Mutating an antibody against an anti-anti-sigma factor

The surface covered by this antibody Fv is a largely helical patch, mixing hydrophobic, polar and basic side chains, on an anti-anti-sigma factor from Micromonosporaceae. Every structure and binding outcome described here is computed, not measured.

Target sequence: MDQGGSAPVFAASAQLDGDHLHVVVHGEVDMATADTMLQTALREPAQRLTLDLRTVSFFDSAAIHAVVQLARRFPGTLTVLPSRQVRRVLEIAGLAGQDWLDRG

Starting antibody: VH: EVQLVQSGAEVKKPGASVKVSCKASGYTFTDYFYHWVRQAPGQGLEWIGGIDAEDGETYYRRKFQGRVTMTADTSTSTVYMELSSLRSEDTAVYYCARDLQENSPLGSTPAYWGQGTLVTVSS VL: DVQVTQSPSSLSASVGDRVTITCRSSQSTYDIEDLSFMSWYLHKPGKAPQLLIYDDLFRASGVPDRFSGSGSGTDFTLTISSLQPEDFATYYCLQDTRSLYTFGQGTKVEIK

Folding the sequences together gives this model.
């Protein structure tokens, strides 16, 4: 297994399945990339959103702010799939109990 | 169909109290947070406070602490704001407003507004 | 208390002009313990305020796409890309948190 590989490249992609948008995010979400994640989730109209962050390796306050914007945009219809790092950061922010945070 | 209908205009003397009502209809009253905002003549909008209709928890701007009381009556789907020890500078149009989305720990923003209630304080 | 400074206090513009209004907050929206958001309102005499933009950048239902919000941290901007006659009004920003809300002082937009 390669433990010394290149830093993950940020990427965000979306696929609409009916009225359910699936957004997959890789790499680091920070001040430089959080808006791209947000806009990717908003590009297409959808009634439900799954935000897949299971391969996100870095997640800061700008990323948290963007996820909360999505939670308020998709009330009751957001699901976030966290990586271990994302879950830990959300715990520090006091957001681990949110209905939209998948427990695994 | 969201409607917020406020009580009528009031004229009060300094030192009195006023209680303004805001009756909600068209949705589940207890699912939302409600705001009270005022505008004095020639002035901007000023947030006074708010109330969570589910549990009655209130939040007041420090300036109004001790003079304002907000309540919610679930049986009539009505929120109230009472302002005591009135002064001439309390002359304003008072608005109630409901949050855009259902109440959550994340909060929301006032989106649906009542028509306003003029309160005039004069001796 | 959070303080929100809005500028300019007034402006005059022609139909078709691009108009920008700014708000600066004494507290960053990225404070991890108290996340906060900026919204924008239009207010005309004798009418209730109207929500234009919520959560920094989202247009409220029915709001024309000439209105947009931008910014982050402490600095936020409302942009009207092509001013229309019905856009004569006073505009307010509102910084919200879970428990406290603070309006900017307002910007009166006068159409020539």
């Amino acid at each position: 297994m390669d433990q010394g590989g290149s830093a993950p490249v940020f990427a965000a992609s979306a696929q609409l399945d009916g009225d359910h948008l699936h957004v997959v995010v890789h790499g680091e979400v920070d001040m430089a990339t959080a808006d791209t994640m947000l806009q990717t989730a908003l590009r297409e109209p959808a009634q439900r959103l799954t935000l897949d962050l299971r391969t996100v390796s870095f997640f800061d306050s700008a990323a948290i702010h963007a996820v909360v914007q999505l939670a308020r945009r998709f009330p009751g219809t957001l699901t976030v799939l966290p990586s271990r790092q994302v879950r830990r950061v959300l715990e520090i922010a006091g957001l681990a109990g949110q209905d939209w945070l998948d427990r695994g | 169909e969201v409607q917020l209908v406020q009580s009528g205009a009031e004229v009060k003397k300094p030192g009195a109290s006023v209680k303004v009502s805001c009756k909600a209809s068209g949705y589940t009253f207890t699912d939302y947070f409600y705001h009270w905002v005022r505008q004095a003549p020639g002035q901007g909008l000023e947030w006074i406070g708010g109330i969570d209709a589910e549990d009655g928890e209130t939040y007041y701007r420090r300036k109004f602490q001790g003079r304002v009381t907000m309540t919610a009556d679930t049986s009539t789907s009505t929120v109230y704001m009472e302002l005591s020890s009135l002064r001439s500078e309390d002359t304003a149009v008072y608005y109630c407003a409901r949050d855009l989305q259902e109440n959550s720990p994340l909060g929301s923003t006032p989106a649906y507004w009542g028509q306003g209630t003029l309160v005039t304080v004069s001796s | 208390d959070v303080q929100v400074t809005q500028s300019p206090s007034s402006l005059s513009a022609s139909v078709g002009d691009r108009v920008t209004i700014t708000c600066r907050s004494s507290q960053s929206t990225y404070d991890i313990e108290d996340l906060s958001f900026m919204s924008w309102y239009l207010h005309k005499p004798g009418k209730a305020p109207q929500l234009l933009i919520y959560d920094d950048l989202f247009r409220a239902s029915g709001v024309p796409d000439r209105f947009s919000g931008s910014g982050s941290g402490t600095d936020f901007t409302l942009t009207i890309s092509s001013l229309q006659p019905e856009d004569f009004a006073t505009y307010y920003c509102l910084q919200d948190t879970r428990s406290l809300y603070t309006f900017g002082q307002g910007t009166k937009v006068e159409i020539k």

Antibody residues carry H: or L: for the heavy or light chain, and target residues have no prefix. Numbering runs sequentially along each chain. At the start, CDR-L1 lies over His65 and Val68, CDR-L2 meets Gln69 and Arg73, and both chains converge on Arg72. Each mutant is made from, and compared with, the best design so far, called the working design.

1. H:Q101G with H:T109A is predicted to bind far more weakly than the starting antibody. H:Gln101 hydrogen-bonds to the backbone of Arg72, which H:Thr109 only grazes. Glycine has no side chain to make that bond and may loosen CDR-H3, but the mutant cannot be placed reliably on the target, so this is inference.

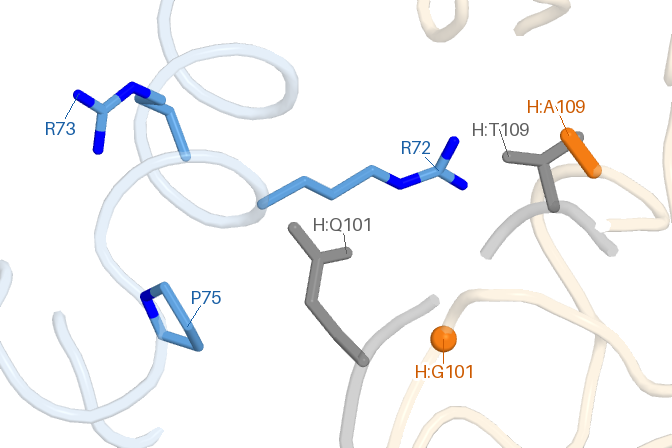
H:Q101G and H:T109A near Arg72, Arg73 and Pro75, with old side chains gray, new ones orange and target residues blue. The close-ups each come from a single predicted structure, whose polar contacts are dashed; a bond that most other predictions lack is treated as absent in the text.

2. In simulations, the mutant with H:Q101F, L:Y30L, L:L35I and L:T97S is predicted to bind more favorably. H:Phe101 trades the hydrogen bond for packing against Arg72, whose flat, charged tip suits an aromatic ring. L:Leu30 keeps the tyrosine's contacts with Ala62 and His65, adding Met31 and a backbone hydrogen bond to Ser61. L:Ile35 keeps His65 but loses Val68, and L:Ser97, like the threonine, has no stable partner. Elsewhere, H:Leu106 loses contacts and L:Asp56 switches its hydrogen bond from Gln69 to His65. No single mutation can be credited, and all four enter the working design.

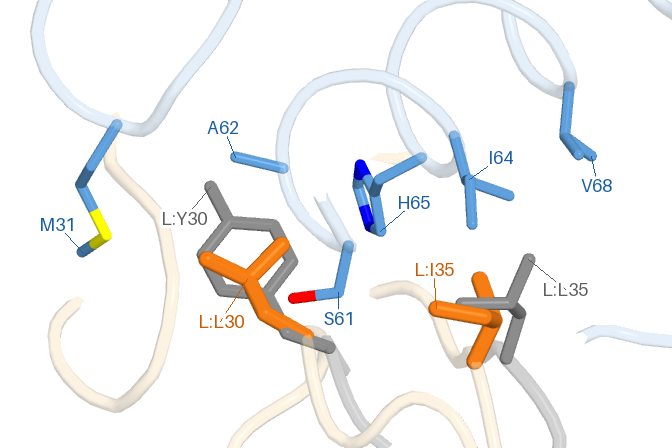
L:Y30L and L:L35I with Met31, Ser61, Ala62, Ile64, His65 and Val68.

3. With H:F101D, H:S108Q, L:I35V and L:D56L, the antibody is expected to bind far less tightly. The ring against Arg72 goes, as does the carboxylate that bonds to His65, and L:Ile35, also on His65, is shortened. No dependable complex emerges to show which loss matters.

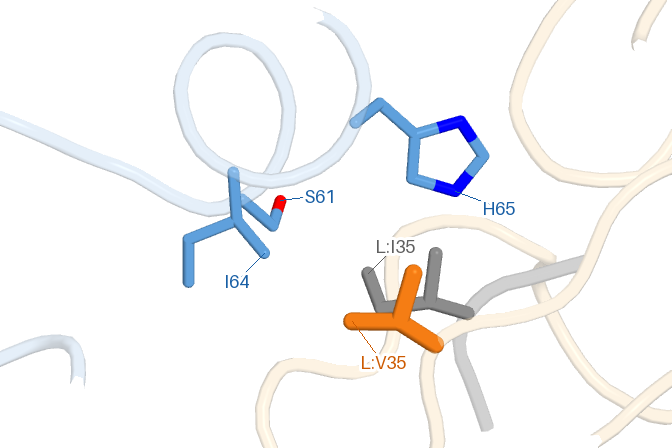
L:I35V beside Ser61, Ile64 and His65.

4. For H:F101W, L:L30I, L:F37N and L:F58H, the model expects binding to fall sharply. L:Phe37 rests on His65, Val68, Gln69 and Arg72, and L:Phe58 on Leu42, Gln69 and Arg73. Smaller polar residues probably cover these surfaces poorly, though the mutant's placement is too uncertain to tell.

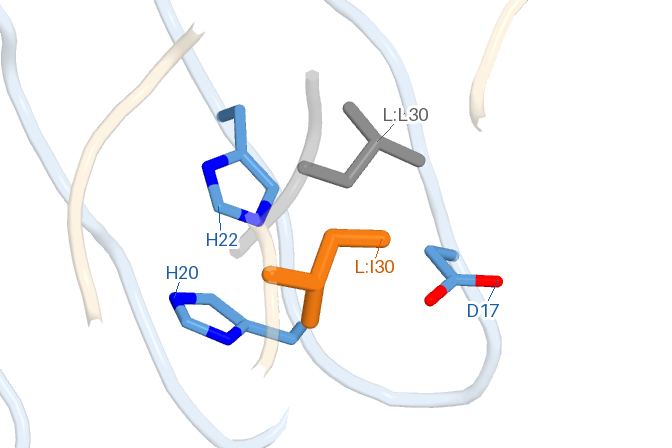
L:L30I near Asp17, His20 and His22, with the old binder overlaid on the new pose.

5. The takeaway for H:F101Y is that predicted binding deteriorates. Either ring lies against Arg72, but light-chain contacts with Met31, His65 and Gln69 drop away. Tyrosine adds only a hydroxyl, and accommodating it may shift the whole antibody a little. H:Phe101 stays.

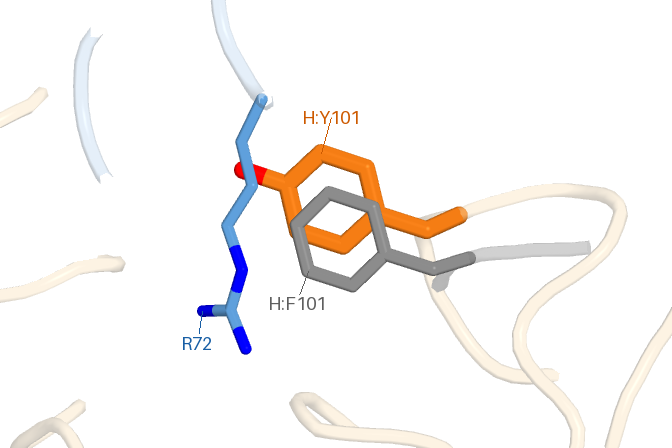
H:F101Y next to Arg72.

6. One would expect the L:D96S mutant to bind more tightly than the working design. L:Asp96 forms a salt bridge with Arg72 in the starting antibody but by now has no lasting target contact, and neither does the serine. The gains appear in CDR-H3: H:Ser104 and the H:Gly107 backbone hydrogen-bond to Arg72, and H:Leu106 returns to Val68, although L:Ile32 leaves Ile64. Removing a charge that no longer pairs with the target may let the neighboring loop settle. The mutation is carried forward.

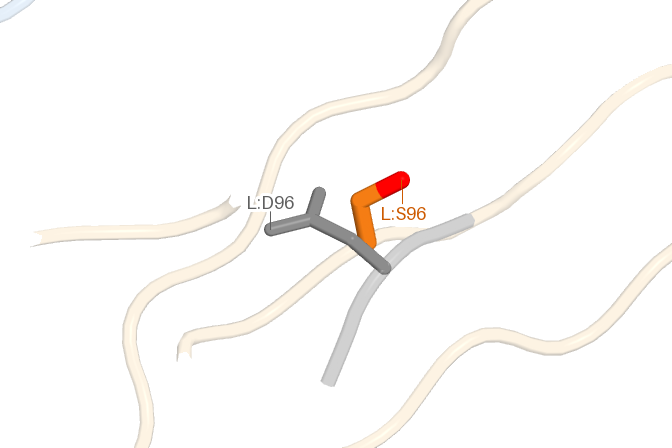
L:D96S, with no target residue close enough to draw.

7. The combination of H:L106I, H:G107V, L:Y54N and L:F58D is predicted to bind far more weakly. H:Leu106 and H:Gly107 both make backbone hydrogen bonds to Arg72 in the working design, and beta-branched replacements could distort that stretch. Aspartate also removes the ring covering Leu42. Without a trustworthy model of the mutant complex, both explanations are tentative.

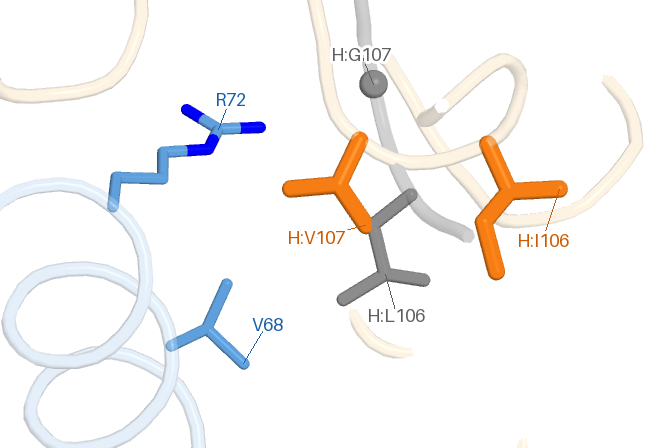
H:L106I and H:G107V with Val68 and Arg72.

8. Simulated with the target, the mutant carrying L:L30Y and L:L57F is computed to bind much less favorably. L:Tyr30 keeps the Ser61 bond but lies on Met31 instead of Ala62 and His65. L:Phe57 settles against Leu38, which the leucine only brushes. New light-chain contacts reach Ile64 and Ala93, yet CDR-H3 loses its gains from mutant 6, suggesting that contacts at the rim cannot replace those at Val68 and Arg72.

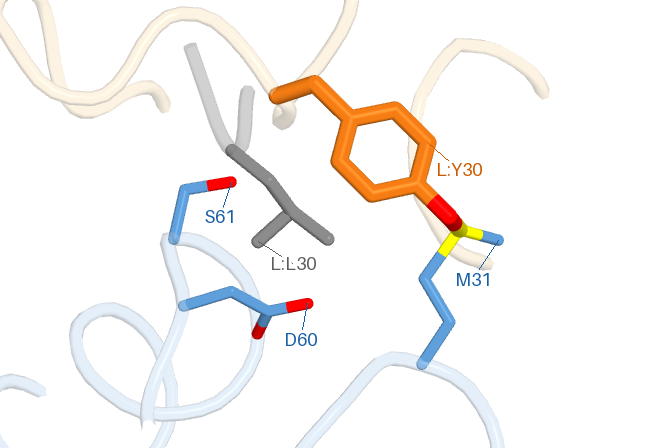
L:L30Y near Met31, Asp60 and Ser61, with the old binder overlaid on the new pose.

9. With H:F101D, H:L106K, L:F37Q and L:D56T, binding is expected to be far weaker. Three hydrophobic side chains around Val68 and Arg72 become charged or polar, and the lysine could repel the arginine. The prediction settles on no reliable arrangement.

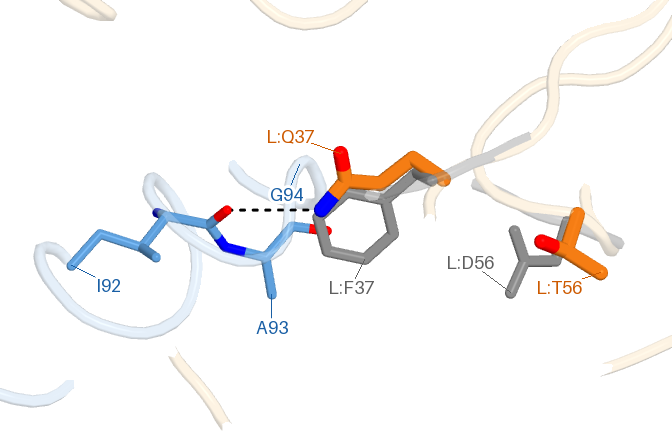
L:F37Q and L:D56T near Ile92, Ala93 and Gly94, with the old binder overlaid on the new pose.

10. For H:F101Y, L:I35N, L:D56T and L:L57I, the model expects a steep fall in binding. The new contacts are uncertain, but H:F101Y is already unfavorable in mutant 5, and asparagine seems a poor substitute for L:Ile35 against Ile64 and His65. The other two positions only skim the target beforehand.

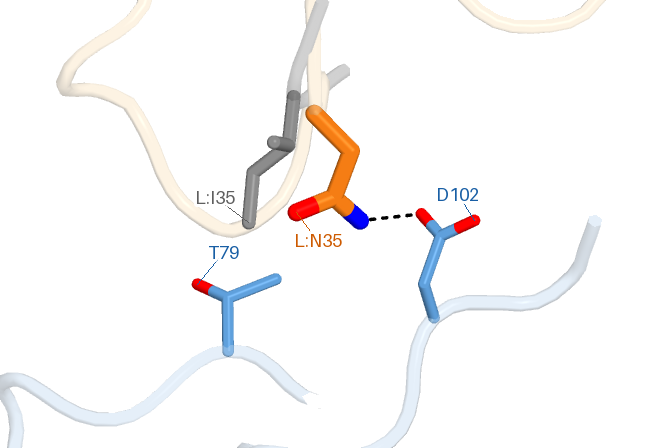
L:I35N near Thr79 and Asp102, with the old binder overlaid on the new pose.

11. The takeaway for H:F101W, H:L106Y, L:D55Y and L:D56N is that computed binding deteriorates badly. L:Asp55 makes a salt bridge with Arg72 that tyrosine cannot supply, and three enlarged side chains may crowd that arginine. No credible placement is found to separate these effects.

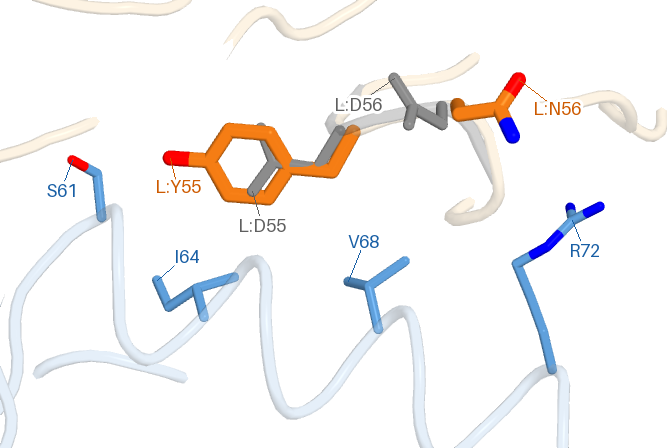
L:D55Y and L:D56N near Ser61, Ile64, Val68 and Arg72, with the old binder overlaid on the new pose.

12. One would expect the mutant with H:F33V and H:N103T to bind more tightly. Neither position touches the target consistently, before or after, and H:Ser104 loses its hydrogen bond to Arg72, so the contacts do not explain the gain. Both mutations join the working design.

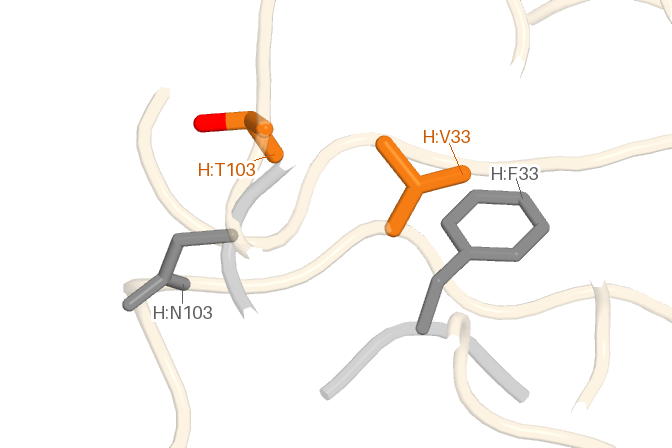
H:F33V and H:N103T, with no target residue close enough to draw.

13. Evaluated alone, H:S108Y is predicted to weaken binding. The serine sits at the edge of Arg72, while the tyrosine finds no stable partner. L:Asp56 gains a hydrogen bond to His65, so the contacts offer no clear reason for the decline. The serine stays.

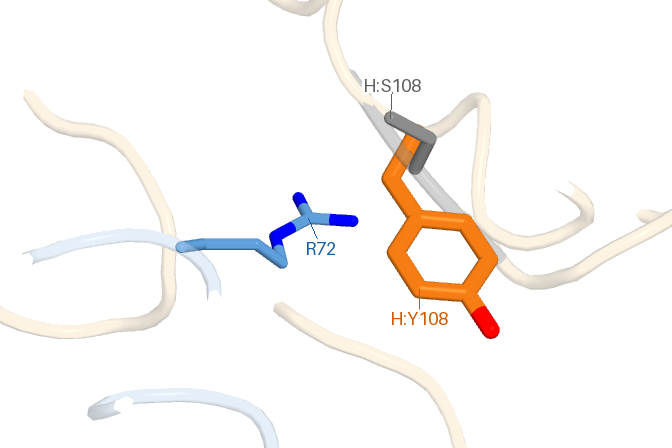
H:S108Y with Arg72.

14. In simulations, L:F37Y with L:Y54F is predicted to bind far less favorably. L:Phe37 spans His65, Val68 and Gln69, whereas framework residue L:Tyr54 only grazes Arg72 and Arg73. The new hydroxyl may not fit against the helix, but the complex is poorly defined and either mutation could be responsible.

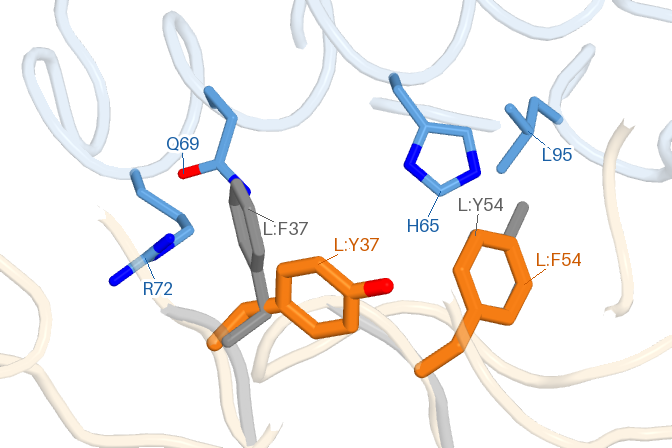
L:F37Y and L:Y54F near His65, Gln69, Arg72 and Leu95, with the old binder overlaid on the new pose.

15. With L:F37H, the antibody is expected to bind far less tightly. Replacing this one ring over His65, Val68 and Gln69 is enough to leave the model without a convincing complex. Histidine is smaller and more polar, so the site appears to want a full-sized nonpolar ring. That reading also fits the mutants carrying asparagine, glutamine or tyrosine here.

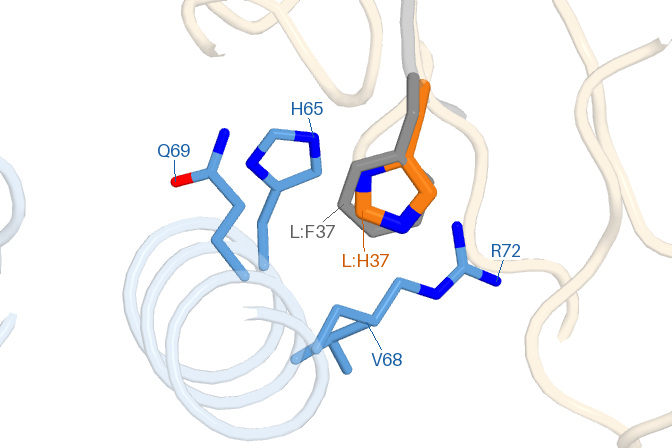
L:F37H with His65, Val68, Gln69 and Arg72.

16. For H:P110A, L:L30Y, L:L57F and L:S96Y, the model expects binding to fall. L:Tyr30 adds Met31 to the leucine's contacts, L:Phe57 presses on Leu38 and Leu42, and L:Tyr96 just reaches Arg72. H:Ala110, like the proline, has no stable target contact. The added contacts do not account for the decline, a reminder that more contact need not mean a better design.

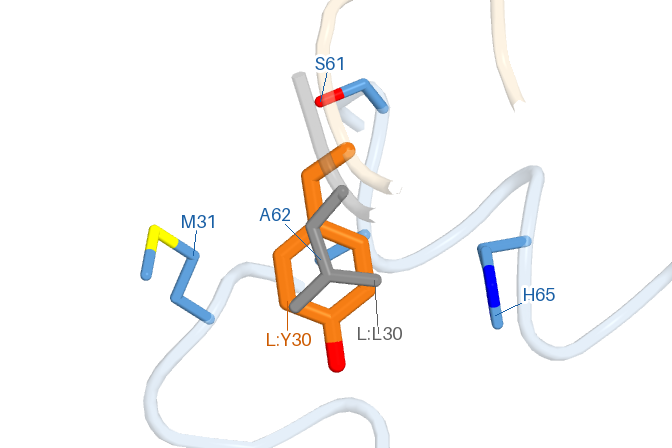
L:L30Y with Met31, Ser61, Ala62 and His65.

The best design overall is mutant 12, which carries H:F33V, H:Q101F, H:N103T, L:Y30L, L:L35I, L:D96S and L:T97S. It is predicted to bind far better than the starting antibody, with moderate confidence in the modelled interface.

Final antibody: VH: EVQLVQSGAEVKKPGASVKVSCKASGYTFTDYVYHWVRQAPGQGLEWIGGIDAEDGETYYRRKFQGRVTMTADTSTSTVYMELSSLRSEDTAVYYCARDLFETSPLGSTPAYWGQGTLVTVSS VL: DVQVTQSPSSLSASVGDRVTITCRSSQSTLDIEDISFMSWYLHKPGKAPQLLIYDDLFRASGVPDRFSGSGSGTDFTLTISSLQPEDFATYYCLQSSRSLYTFGQGTKVEIK

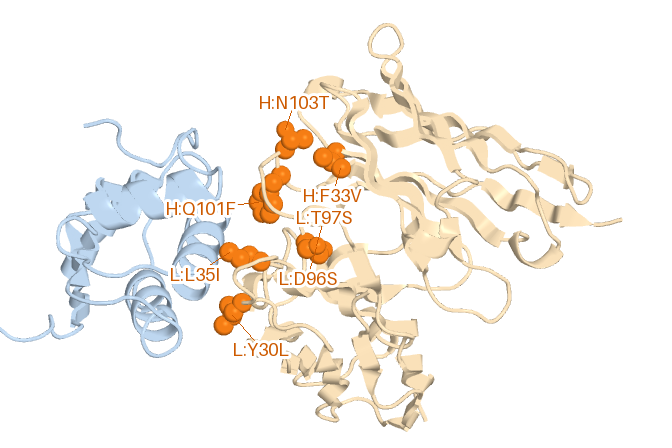
The final complex, with the target pale blue, the antibody pale orange and side chains that differ from the start as orange spheres.

The predictions favor a binder that surrounds Arg72 with a phenyl ring from H:Phe101, a negative charge from L:Asp55 and a backbone hydrogen bond from H:Gly107. Along the helix from Ser61 to Arg73, they favor nonpolar cover: aliphatic L:Leu30, L:Ile32, L:Ile35 and H:Leu106, and aromatic L:Phe37 and L:Phe58. Just off the interface, small, neutral L:Ser96 is preferred to aspartate.

The clearest things to avoid come from single mutations: histidine in place of L:Phe37 and, less severely, tyrosine in place of H:Phe101 or H:Ser108. Making the other hydrophobic contacts polar, or pairing L:Tyr30 with L:Phe57, is also disfavored in the predictions, though that evidence comes only from combined mutations.